Side-chain changes in a nanobody against a Sulfurovum HMA domain-containing protein

The nanobody covers a helical surface and a neighbouring strand on its target, an HMA domain-containing protein from an unclassified Sulfurovum. The patch mixes hydrophobic side chains, charges and exposed backbone.

Target sequence: MIQKTVNKTAQGVDIHFTGSVDKTKIFTMVENCSHGKCDCMKEDTKRKIKEMHVEDLGDGEIKIVLTGDIEKQEINEAIQRSKVL

Starting nanobody: QVQLQESGGGLVQAGGSLRLSCKASGIIFSRYFVTWYRQAPGKERELVALIDPRGSGGTVDSVKGRFTISRDNVQNTVYLEMNNLKPEDTAVYYCNAFRFFSRPDYWGQGTQVTVSS

Co-folded model of the target and the binder:
Amino acid sequence: MIQKTVNKTAQGVDIHFTGSVDKTKIFTMVENCSHGKCDCMKEDTKRKIKEMHVEDLGDGEIKIVLTGDIEKQEINEAIQRSKVL
Amino acid sequence: QVQLQESGGGLVQAGGSLRLSCKASGIIFSRYFVTWYRQAPGKERELVALIDPRGSGGTVDSVKGRFTISRDNVQNTVYLEMNNLKPEDTAVYYCNAFRFFSRPDYWGQGTQVTVSS
């Protein structure tokens, strides 16, 4: 079971995935959202994201770091709408 | 004009090693995510590895411990080091480059890897 925790950071928001993380699904989601194909995010949210990167923390943990003027709640709602995760 | 060129493929015995390279021209590779995909005959293309602009990422679980992805931003190149190769790794390997907010991604033409038993 994948657990997802969204945290506000000084530069934006990060998303921490733990548990039985499927790297194929996470990497596919990163690629899709980078192309603007992530239907889970509202257009206003997409425009506020300036940068994205992935941190593989090992042991089934992956963190996605979003930089921009974005808030924890709008990312939480996007994750809940995602069909990939 | 953007071009990605894969190289380093070939024929190798099972248990052997190969290092694939993906060299870019026309873009600054250090700003791009780079993925490796492979496609065996009669099968769908599958993701093998991803590396982000900062050098973080990794490989999918099916090749964990055997494949390593890395980048050299000075040479504008990304590598896929493949060890302990198995016949099921036989495929055409493609590199793909994209960045956040990018419209289309870029694809190489592919390099053949054939692992004989």
């Amino acid at each position: 079971m994948i657990q997802k925790t969204v945290n506000k950071t000084a530069q934006g928001v990060d998303i921490h995935f733990t548990g039985s993380v499927d790297k194929t699904k996470i990497f596919t989601m990163v690629e899709n959202c980078s192309h603007g194909k992530c239907d889970c995010m509202k257009e206003d949210t997409k425009r506020k994201i300036k940068e994205m990167h992935v941190e593989d923390l090992g042991d089934g943990e992956i963190k996605i770091v979003l930089t921009g003027d974005i808030e924890k709640q709008e990312i939480n709602e996007a994750i809940q709408r995602s069909k990939v995760l | 004009q953007v071009q990605l060129q894969e190289s380093g493929g070939g024929l190798v015995q099972a248990g052997g090693s190969l290092r694939l390279s993906c060299k870019a021209s026309g873009i600054i590779f250090s700003r791009y995510f780079v993925t490796w995909y492979r496609q065996a005959p009669g099968k769908e293309r599958e993701l093998v590895a991803l590396i982000d602009p900062r050098g973080s990422g990794g490989t999918v679980d099916s090749v964990k411990g055997r494949f390593t992805i890395s980048r050299d931003n000075v040479q504008n190149t990304v590598y896929l080091e493949m060890n302990n190769l198995k016949p099921e790794d036989t495929a055409v390997y493609y590199c793909n480059a994209f960045r956040f907010f990018s419209r289309p991604d870029y694809w190489g033409q592919g390099t053949q890897v054939t692992v004989s038993s």

All structures and outcomes here are computed, and none has been checked by experiment. Numbering is sequential along each chain and follows no antibody scheme. Every change is made in the nanobody, and each variant is compared with its parent, the best design so far.

1. Gly57 in CDR2 lightly touches target Phe27, Val54 and Asp56. What does arginine in its place do? Result: Predicted affinity falls, and the complex cannot be modelled with confidence. Arginine might have paired with the aspartate, but the position may lack room or need glycine's flexibility.

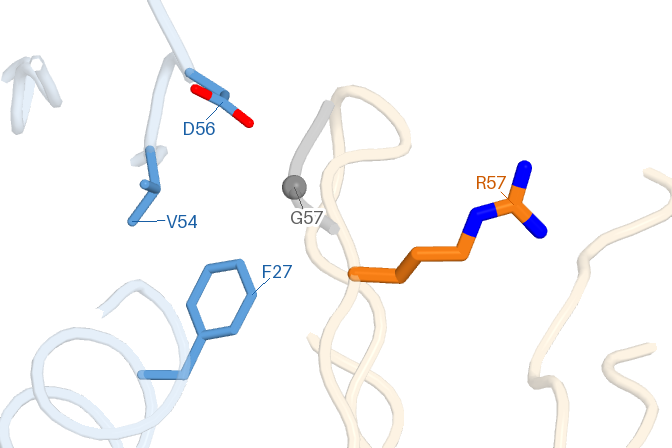
Arginine in place of Gly57 near target Phe27, Val54 and Asp56, with the old residue gray, the new one orange and the target blue. Throughout, dashed lines are the polar contacts of just the one model drawn; the discussion ignores those that don't recur across predictions.

2. Neighbouring Gly58 grazes target Phe27 and Asp56. How does lysine fare in its place? Result: The variant scores below the parent. Its placement is uncertain, though a long side chain may crowd this stretch of CDR2.

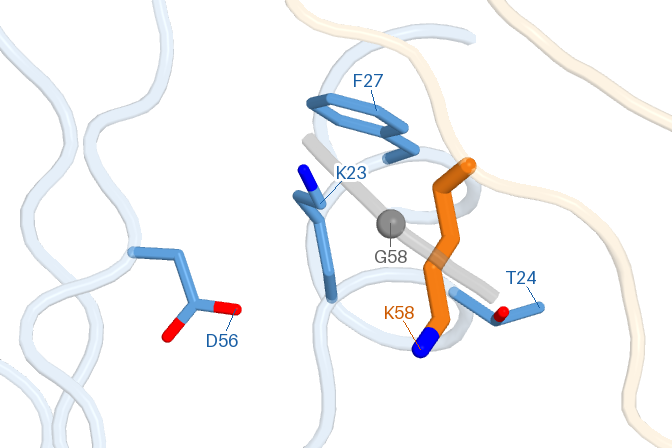
Lysine in place of Gly58, with target Lys23, Thr24, Phe27 and Asp56.

3. Leu50 rests against target Phe27, and Phe98 in CDR3 against target Glu31 and Ser34. What follows from phenylalanine in place of Leu50 and leucine in place of Phe98? Result: A weaker binder is expected. No dependable structure emerges. Both sites stay hydrophobic, so shape is a plausible cause at either.

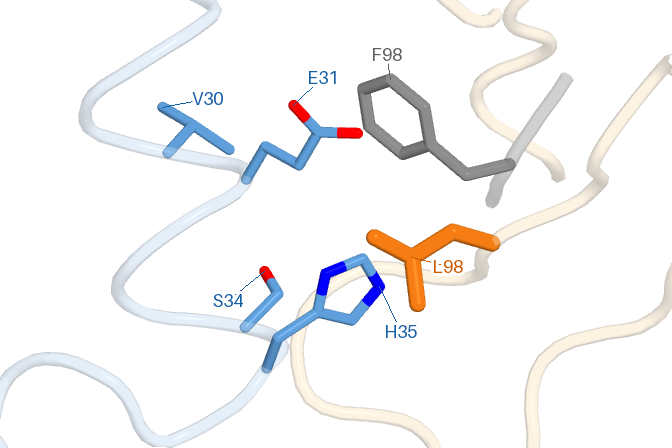
Leucine in place of Phe98, with target Val30, Glu31, Ser34 and His35.

4. Asp52 and Ser56 both hydrogen-bond to the backbone of target Val54, and Asp52 also lies against target His53. What about glutamate in place of Asp52 and glycine in place of Ser56? Result: Predicted affinity drops. The new contacts are unclear, but glutamate's extra carbon may carry its carboxylate past the backbone partner.

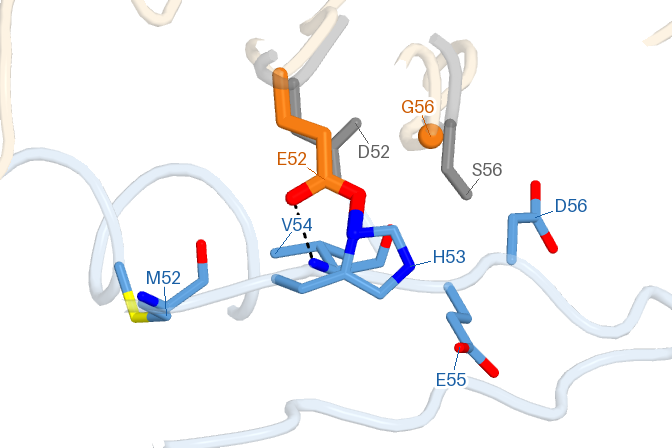
Glutamate and glycine in place of Asp52 and Ser56, with target Met52 through Asp56.

5. Phe33 contacts target Val30 and His53, Phe100 covers target Cys33, Ser34, Ile49 and Met52, and Ser102 brushes target Ser34. What happens with serine in place of Phe33, tyrosine in place of Phe100 and glutamine in place of Ser102? Result: This variant scores far below the parent. It has no reliable placement. Making two hydrophobic contact residues more polar is a likely cost, though the three changes cannot be separated.

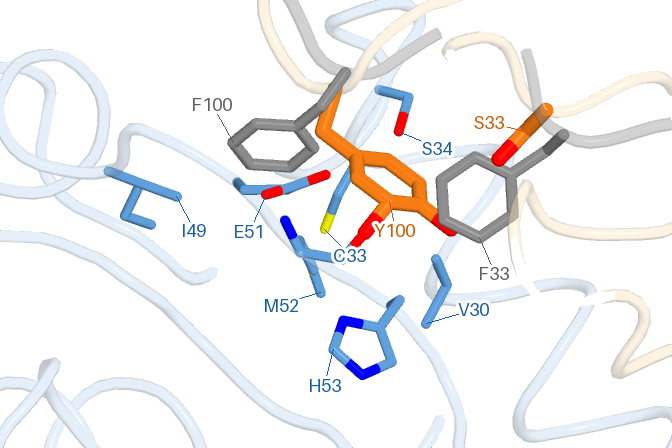
Tyrosine and serine in place of Phe100 and Phe33, with target Val30, Ile49 and Met52.

6. Phe101 leans on target Lys46 and Ile49 and shares a backbone hydrogen bond with target Ser34. How does tyrosine in its place compare? Result: Predicted affinity holds about level, and the parent stays. Tyrosine keeps the backbone bond and the lysine contact, trades target Ile49 for Gly36, and hydrogen-bonds to target Glu43. Binder Arg103 gains a bond to the backbone of target His35. The polar gains may simply offset lost hydrophobic packing.

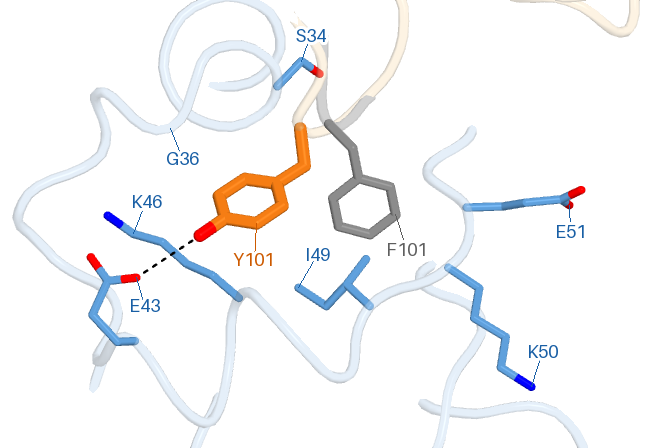
Tyrosine in place of Phe101, with target Gly36, Glu43, Lys46 and Ile49.

7. Asp52 bonds to the target strand, Phe100 spans helix and strand, and Asp105 touches target His35 near the like-charged Glu31. What comes of serine in place of Asp52, alanine in place of Phe100 and glutamate in place of Asp105? Result: The design is expected to be a weaker binder. Its contacts are unresolved. Alanine removes much hydrophobic surface and serine may not reach the strand, so either could contribute.

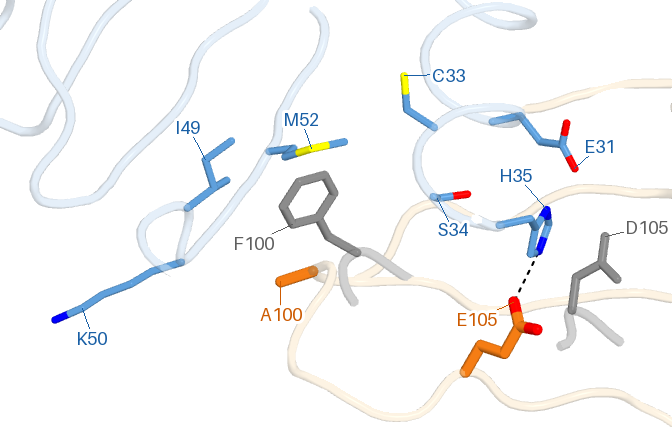
Alanine and glutamate in place of Phe100 and Asp105, with target Glu31, His35 and Met52.

8. Phe33 sits on target Val30 and His53, while Arg54 forms a salt bridge with target Glu51 and both touches and hydrogen-bonds to that histidine. What if tyrosine stands in place of each? Result: Predicted affinity falls. No trustworthy complex is obtained. Tyrosine cannot form the salt bridge, which may matter, as may the added hydroxyl at position 33.

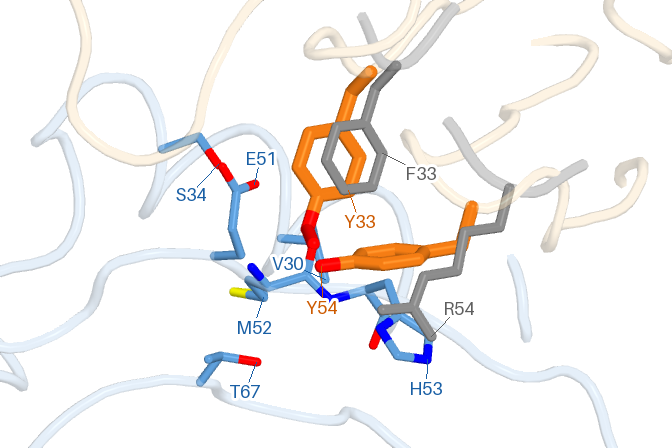
Tyrosines in place of Phe33 and Arg54, with target Val30, Glu51 and His53.

9. Ser56 bonds to the backbone of target Val54, and Phe98 lies over target Glu31 and Ser34. What about glycine in place of Ser56 and tyrosine in place of Phe98? Result: The variant scores above the parent and replaces it. Tyr98 extends its packing to target His35. Gly56 gives up serine's bond, but binder Gly57 now pairs backbone to backbone with target Val54, and Asp52 gains a bond to target His53. Binder Asp105 also no longer sits close to target Glu31. A closer fit along the strand, the helix or both may explain the gain.

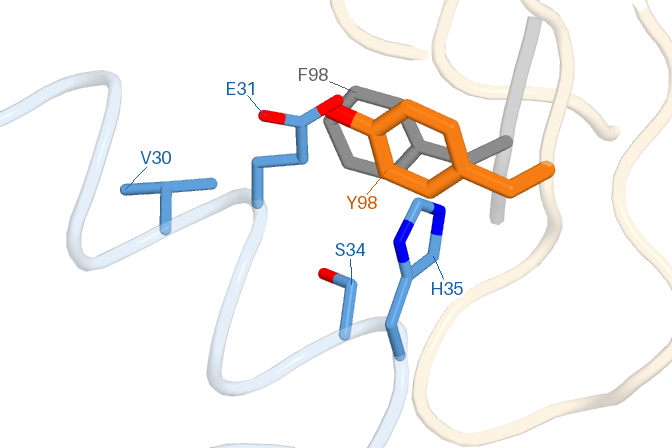
Tyrosine in place of Phe98, with target Val30, Glu31, Ser34 and His35.

10. Phe100 now contacts target Ser34, Ile49 and Met52. What does leucine in its place do? Result: Predicted affinity rises, making this the new parent. Leu100 keeps target Ser34 and Met52 and exchanges Ile49 for Glu51. A smaller, branched hydrophobic group seems to fit better between helix and strand.

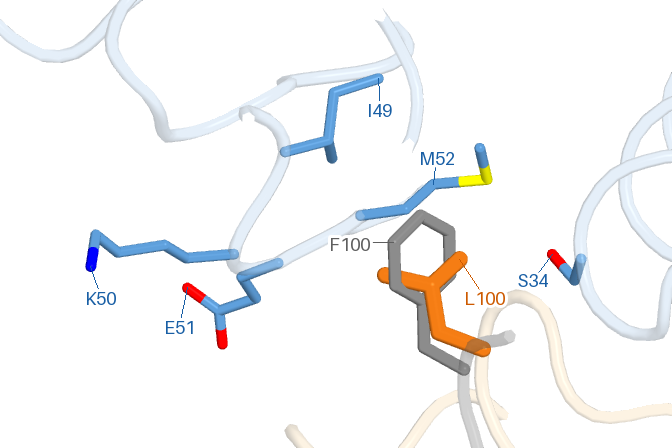
Leucine in place of Phe100, with target Ser34, Ile49, Glu51 and Met52.

11. In this parent, Phe101 nestles among target Cys33, Ser34, Met41, Lys46 and Ile49. How does valine fare in its place? Result: It scores below the parent. The backbone bond to target Ser34 survives, but the side-chain packing disappears. Valine is probably too short to fill the pocket.

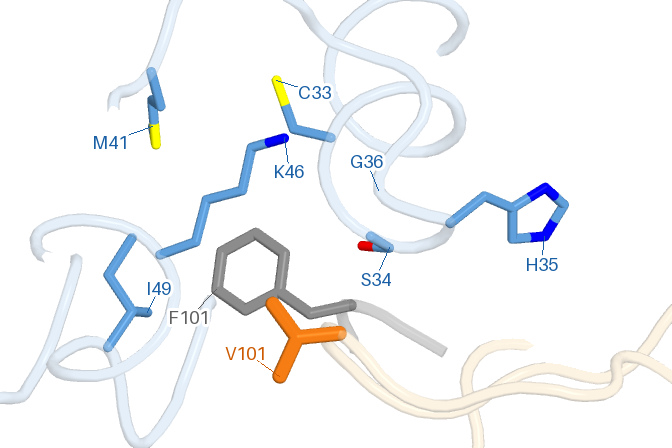
Valine in place of Phe101, with target Cys33, Met41, Lys46 and Ile49.

12. Phe33 now touches target Val30 and Met52, and Asp52 hydrogen-bonds to target His53 and the Val54 backbone. What follows from valine in place of Phe33 and asparagine in place of Asp52? Result: A much weaker binder is expected. The nanobody cannot be placed reliably. Valine may leave a gap, while asparagine loses the charge and turns one hydrogen-bond acceptor into a donor. Either could be responsible.

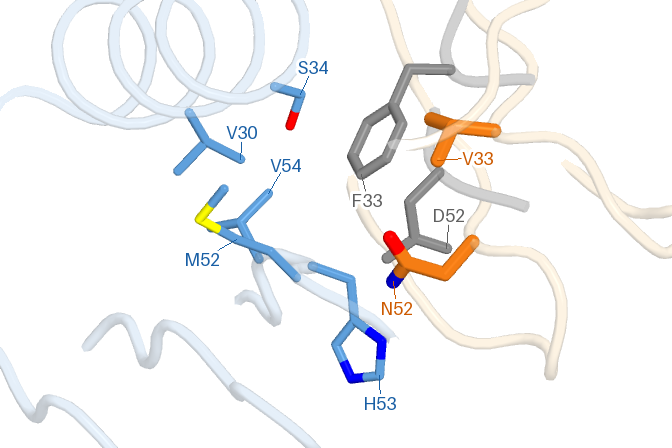
Asparagine and valine in place of Asp52 and Phe33, with target Val30, Met52, His53 and Val54.

13. Ser102 now makes a backbone-to-backbone hydrogen bond with target Ser34. What happens with aspartate in its place? Result: The variant scores about level with the parent and is set aside. Asp102 only skims target Ser34 and His35, suggesting that the lost bond contributes little.

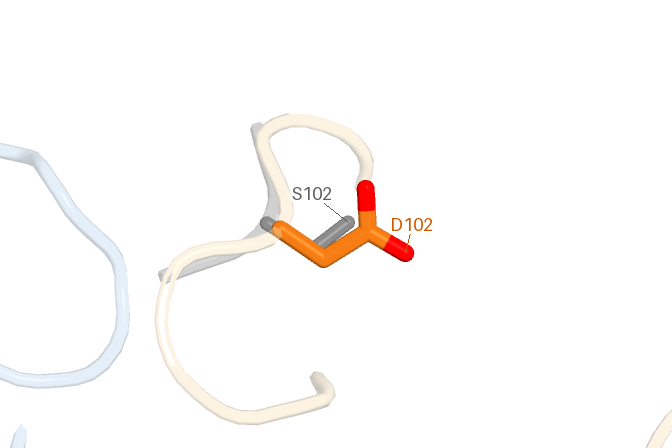
Aspartate in place of Ser102, with no target residue near enough to draw.

14. Gly56 grazes target His53 and Val54, and Arg103 grazes target His35 and Gly36. What comes of glutamate in place of Gly56 and histidine in place of Arg103? Result: Predicted affinity falls sharply. Glu56 meets target His53, and His103 contacts target His35 and bonds to its backbone. However, Arg54 stops packing against target Glu51, and Thr59 loses its backbone bond to target Lys23. The contacts explain so large a fall poorly, though glutamate may strain the loop or repel the acidic strand.

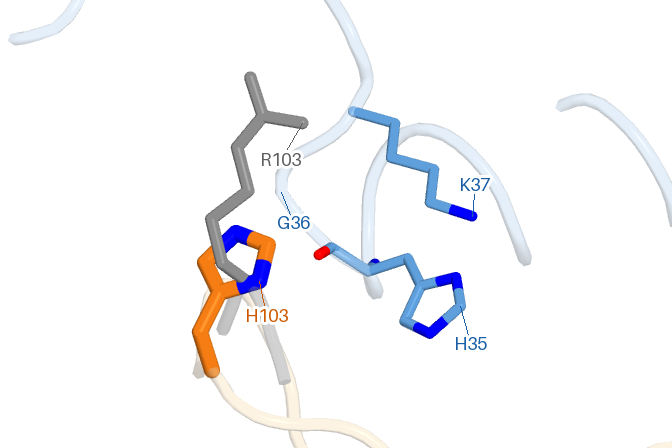
Histidine in place of Arg103, with target His35, Gly36 and Lys37.

15. Tyr32 in CDR1 makes no lasting contact with the target. What does asparagine in its place do? Result: Predicted affinity is essentially unchanged, so the parent stays. Asn32 is equally detached, which probably explains the tolerance. Binder Arg54 loses its packing against target Glu51 at no evident cost.

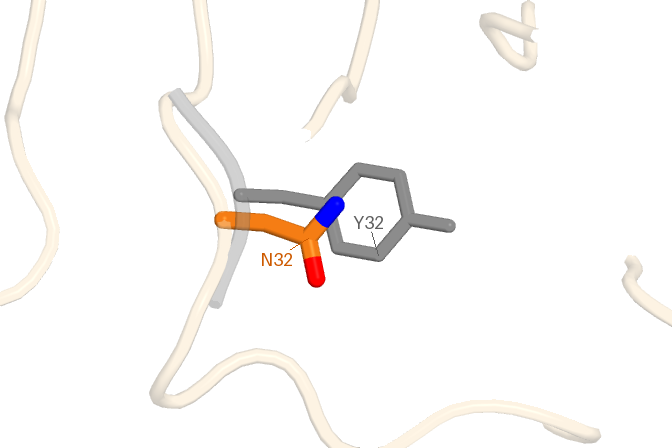
Asparagine in place of Tyr32, with no target residue near enough to draw.

16. Gly56 brushes the target strand, Asn96 brushes target Glu31 and His35, and Leu100 lies against target Ser34, Glu51 and Met52. What about arginine in place of Gly56, lysine in place of Asn96 and asparagine in place of Leu100? Result: The design scores far below the parent. Arg56 forms salt bridges with target Glu51 and Glu55, Lys96 forms one with target Glu31, and Asn100 hydrogen-bonds to target Ser34 and the Met52 backbone. Meanwhile Phe33 leaves target Val30 and Met52 for His53. Polar groups must shed water to pair, and these new bonds may not repay the lost hydrophobic packing.

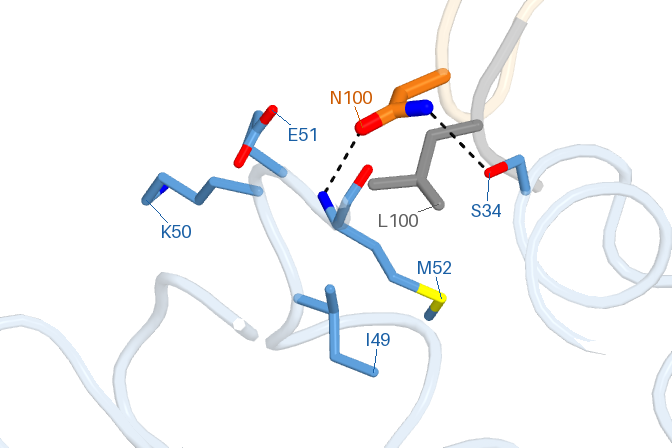
Asparagine in place of Leu100, with target Ser34, Glu51 and Met52.

17. Arg103 has only glancing contact with target His35 and Gly36. How does threonine in its place compare? Result: About equal binding is predicted, and the parent is retained. Thr103 just reaches target His35, so this edge position appears to need neither length nor positive charge.

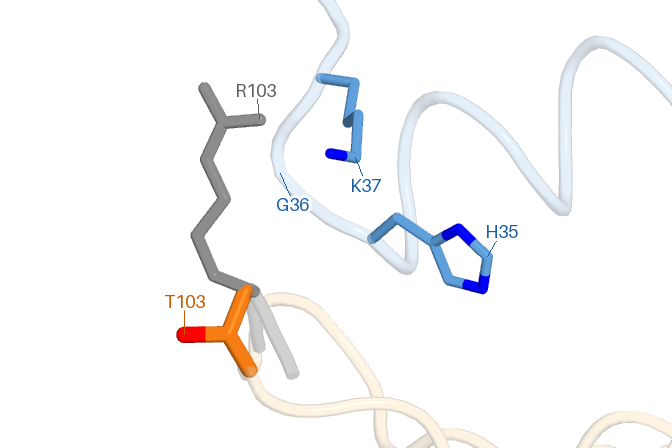
Threonine in place of Arg103, with target His35, Gly36 and Lys37.

18. Gly56 skims target His53 and Val54, and Phe101 fills the pocket by target Met41 and Ile49. What happens with arginine in place of Gly56 and leucine in place of Phe101? Result: Predicted affinity drops steeply. The arrangement is too uncertain to read. Bulk at position 56 and a smaller side chain at 101 each echo earlier losses, and both may contribute.

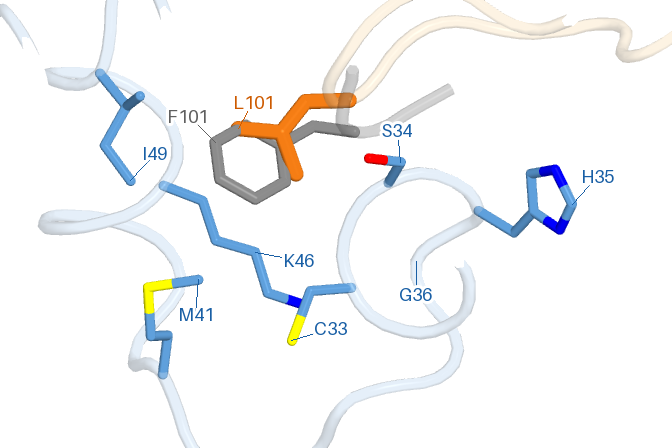
Leucine in place of Phe101, with target Cys33, Met41, Lys46 and Ile49.

19. Leu50 contacts target Phe27 and Val30, Ser102 shares a backbone bond with target Ser34, and Pro104 has no steady partner. What follows from isoleucine in place of Leu50, aspartate in place of Ser102 and leucine in place of Pro104? Result: The variant is expected to be a stronger binder, and all three changes are kept. Ile50 meets target Phe27 and Glu31, Asp102 loses the backbone bond, and Leu104 stays clear of the target. Framework Asp61 gains hydrogen bonds to target Lys23 and Thr24. Since Asp102 alone is neutral, isoleucine may be reseating the framework, though an indirect effect of removing proline is also possible.

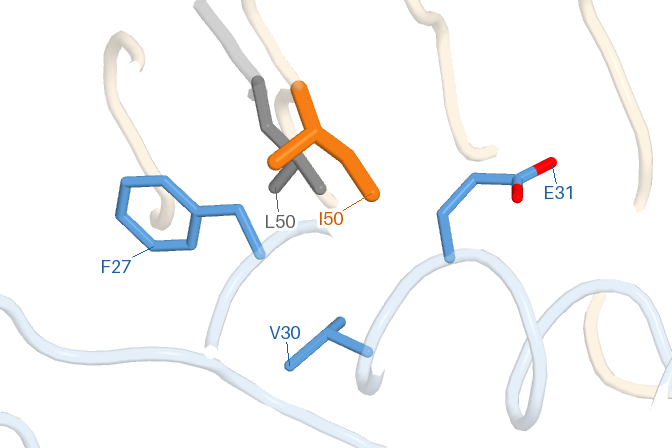
Isoleucine in place of Leu50, with target Phe27, Val30 and Glu31.

Variant 19 is the best design overall, carrying Ile50, Gly56, Tyr98, Leu100, Asp102 and Leu104. It scores far above the start, and its interface is predicted with confidence.

Final sequence: QVQLQESGGGLVQAGGSLRLSCKASGIIFSRYFVTWYRQAPGKERELVAIIDPRGGGGTVDSVKGRFTISRDNVQNTVYLEMNNLKPEDTAVYYCNAYRLFDRLDYWGQGTQVTVSS

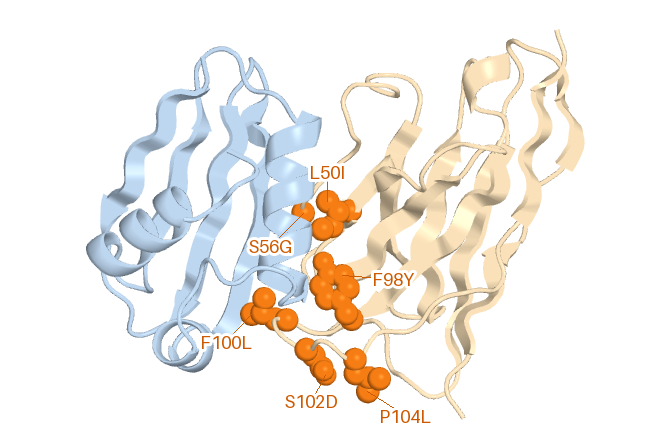
The final complex, with the target pale blue, the binder pale orange and side chains that differ from the start as orange spheres.

On the target's helical face, the predictions favor well-fitted packing: binder Leu47 and Ile50 against target Phe27, and Tyr98 across target Glu31, Ser34 and His35, with framework Tyr37 and Asp61 adding hydrogen bonds. Between helix and strand, single changes support leucine at binder position 100 and an aromatic ring at 101. Along the strand, the favored design has Asp52 bonding to target His53 and Val54, Arg54 pairing with target Glu51, and glycines at 56 to 58. The evidence for binder Phe33, Ile50, Asp52, Arg54, Gly56 and Tyr98 comes only from combined changes.

Binder positions 32, 102 and 103 tolerate the single changes tried. The predictions argue against long charged side chains in the glycine stretch, against shrinking Phe33 or Phe101, and against trading central hydrophobic contacts for extra polar bonds.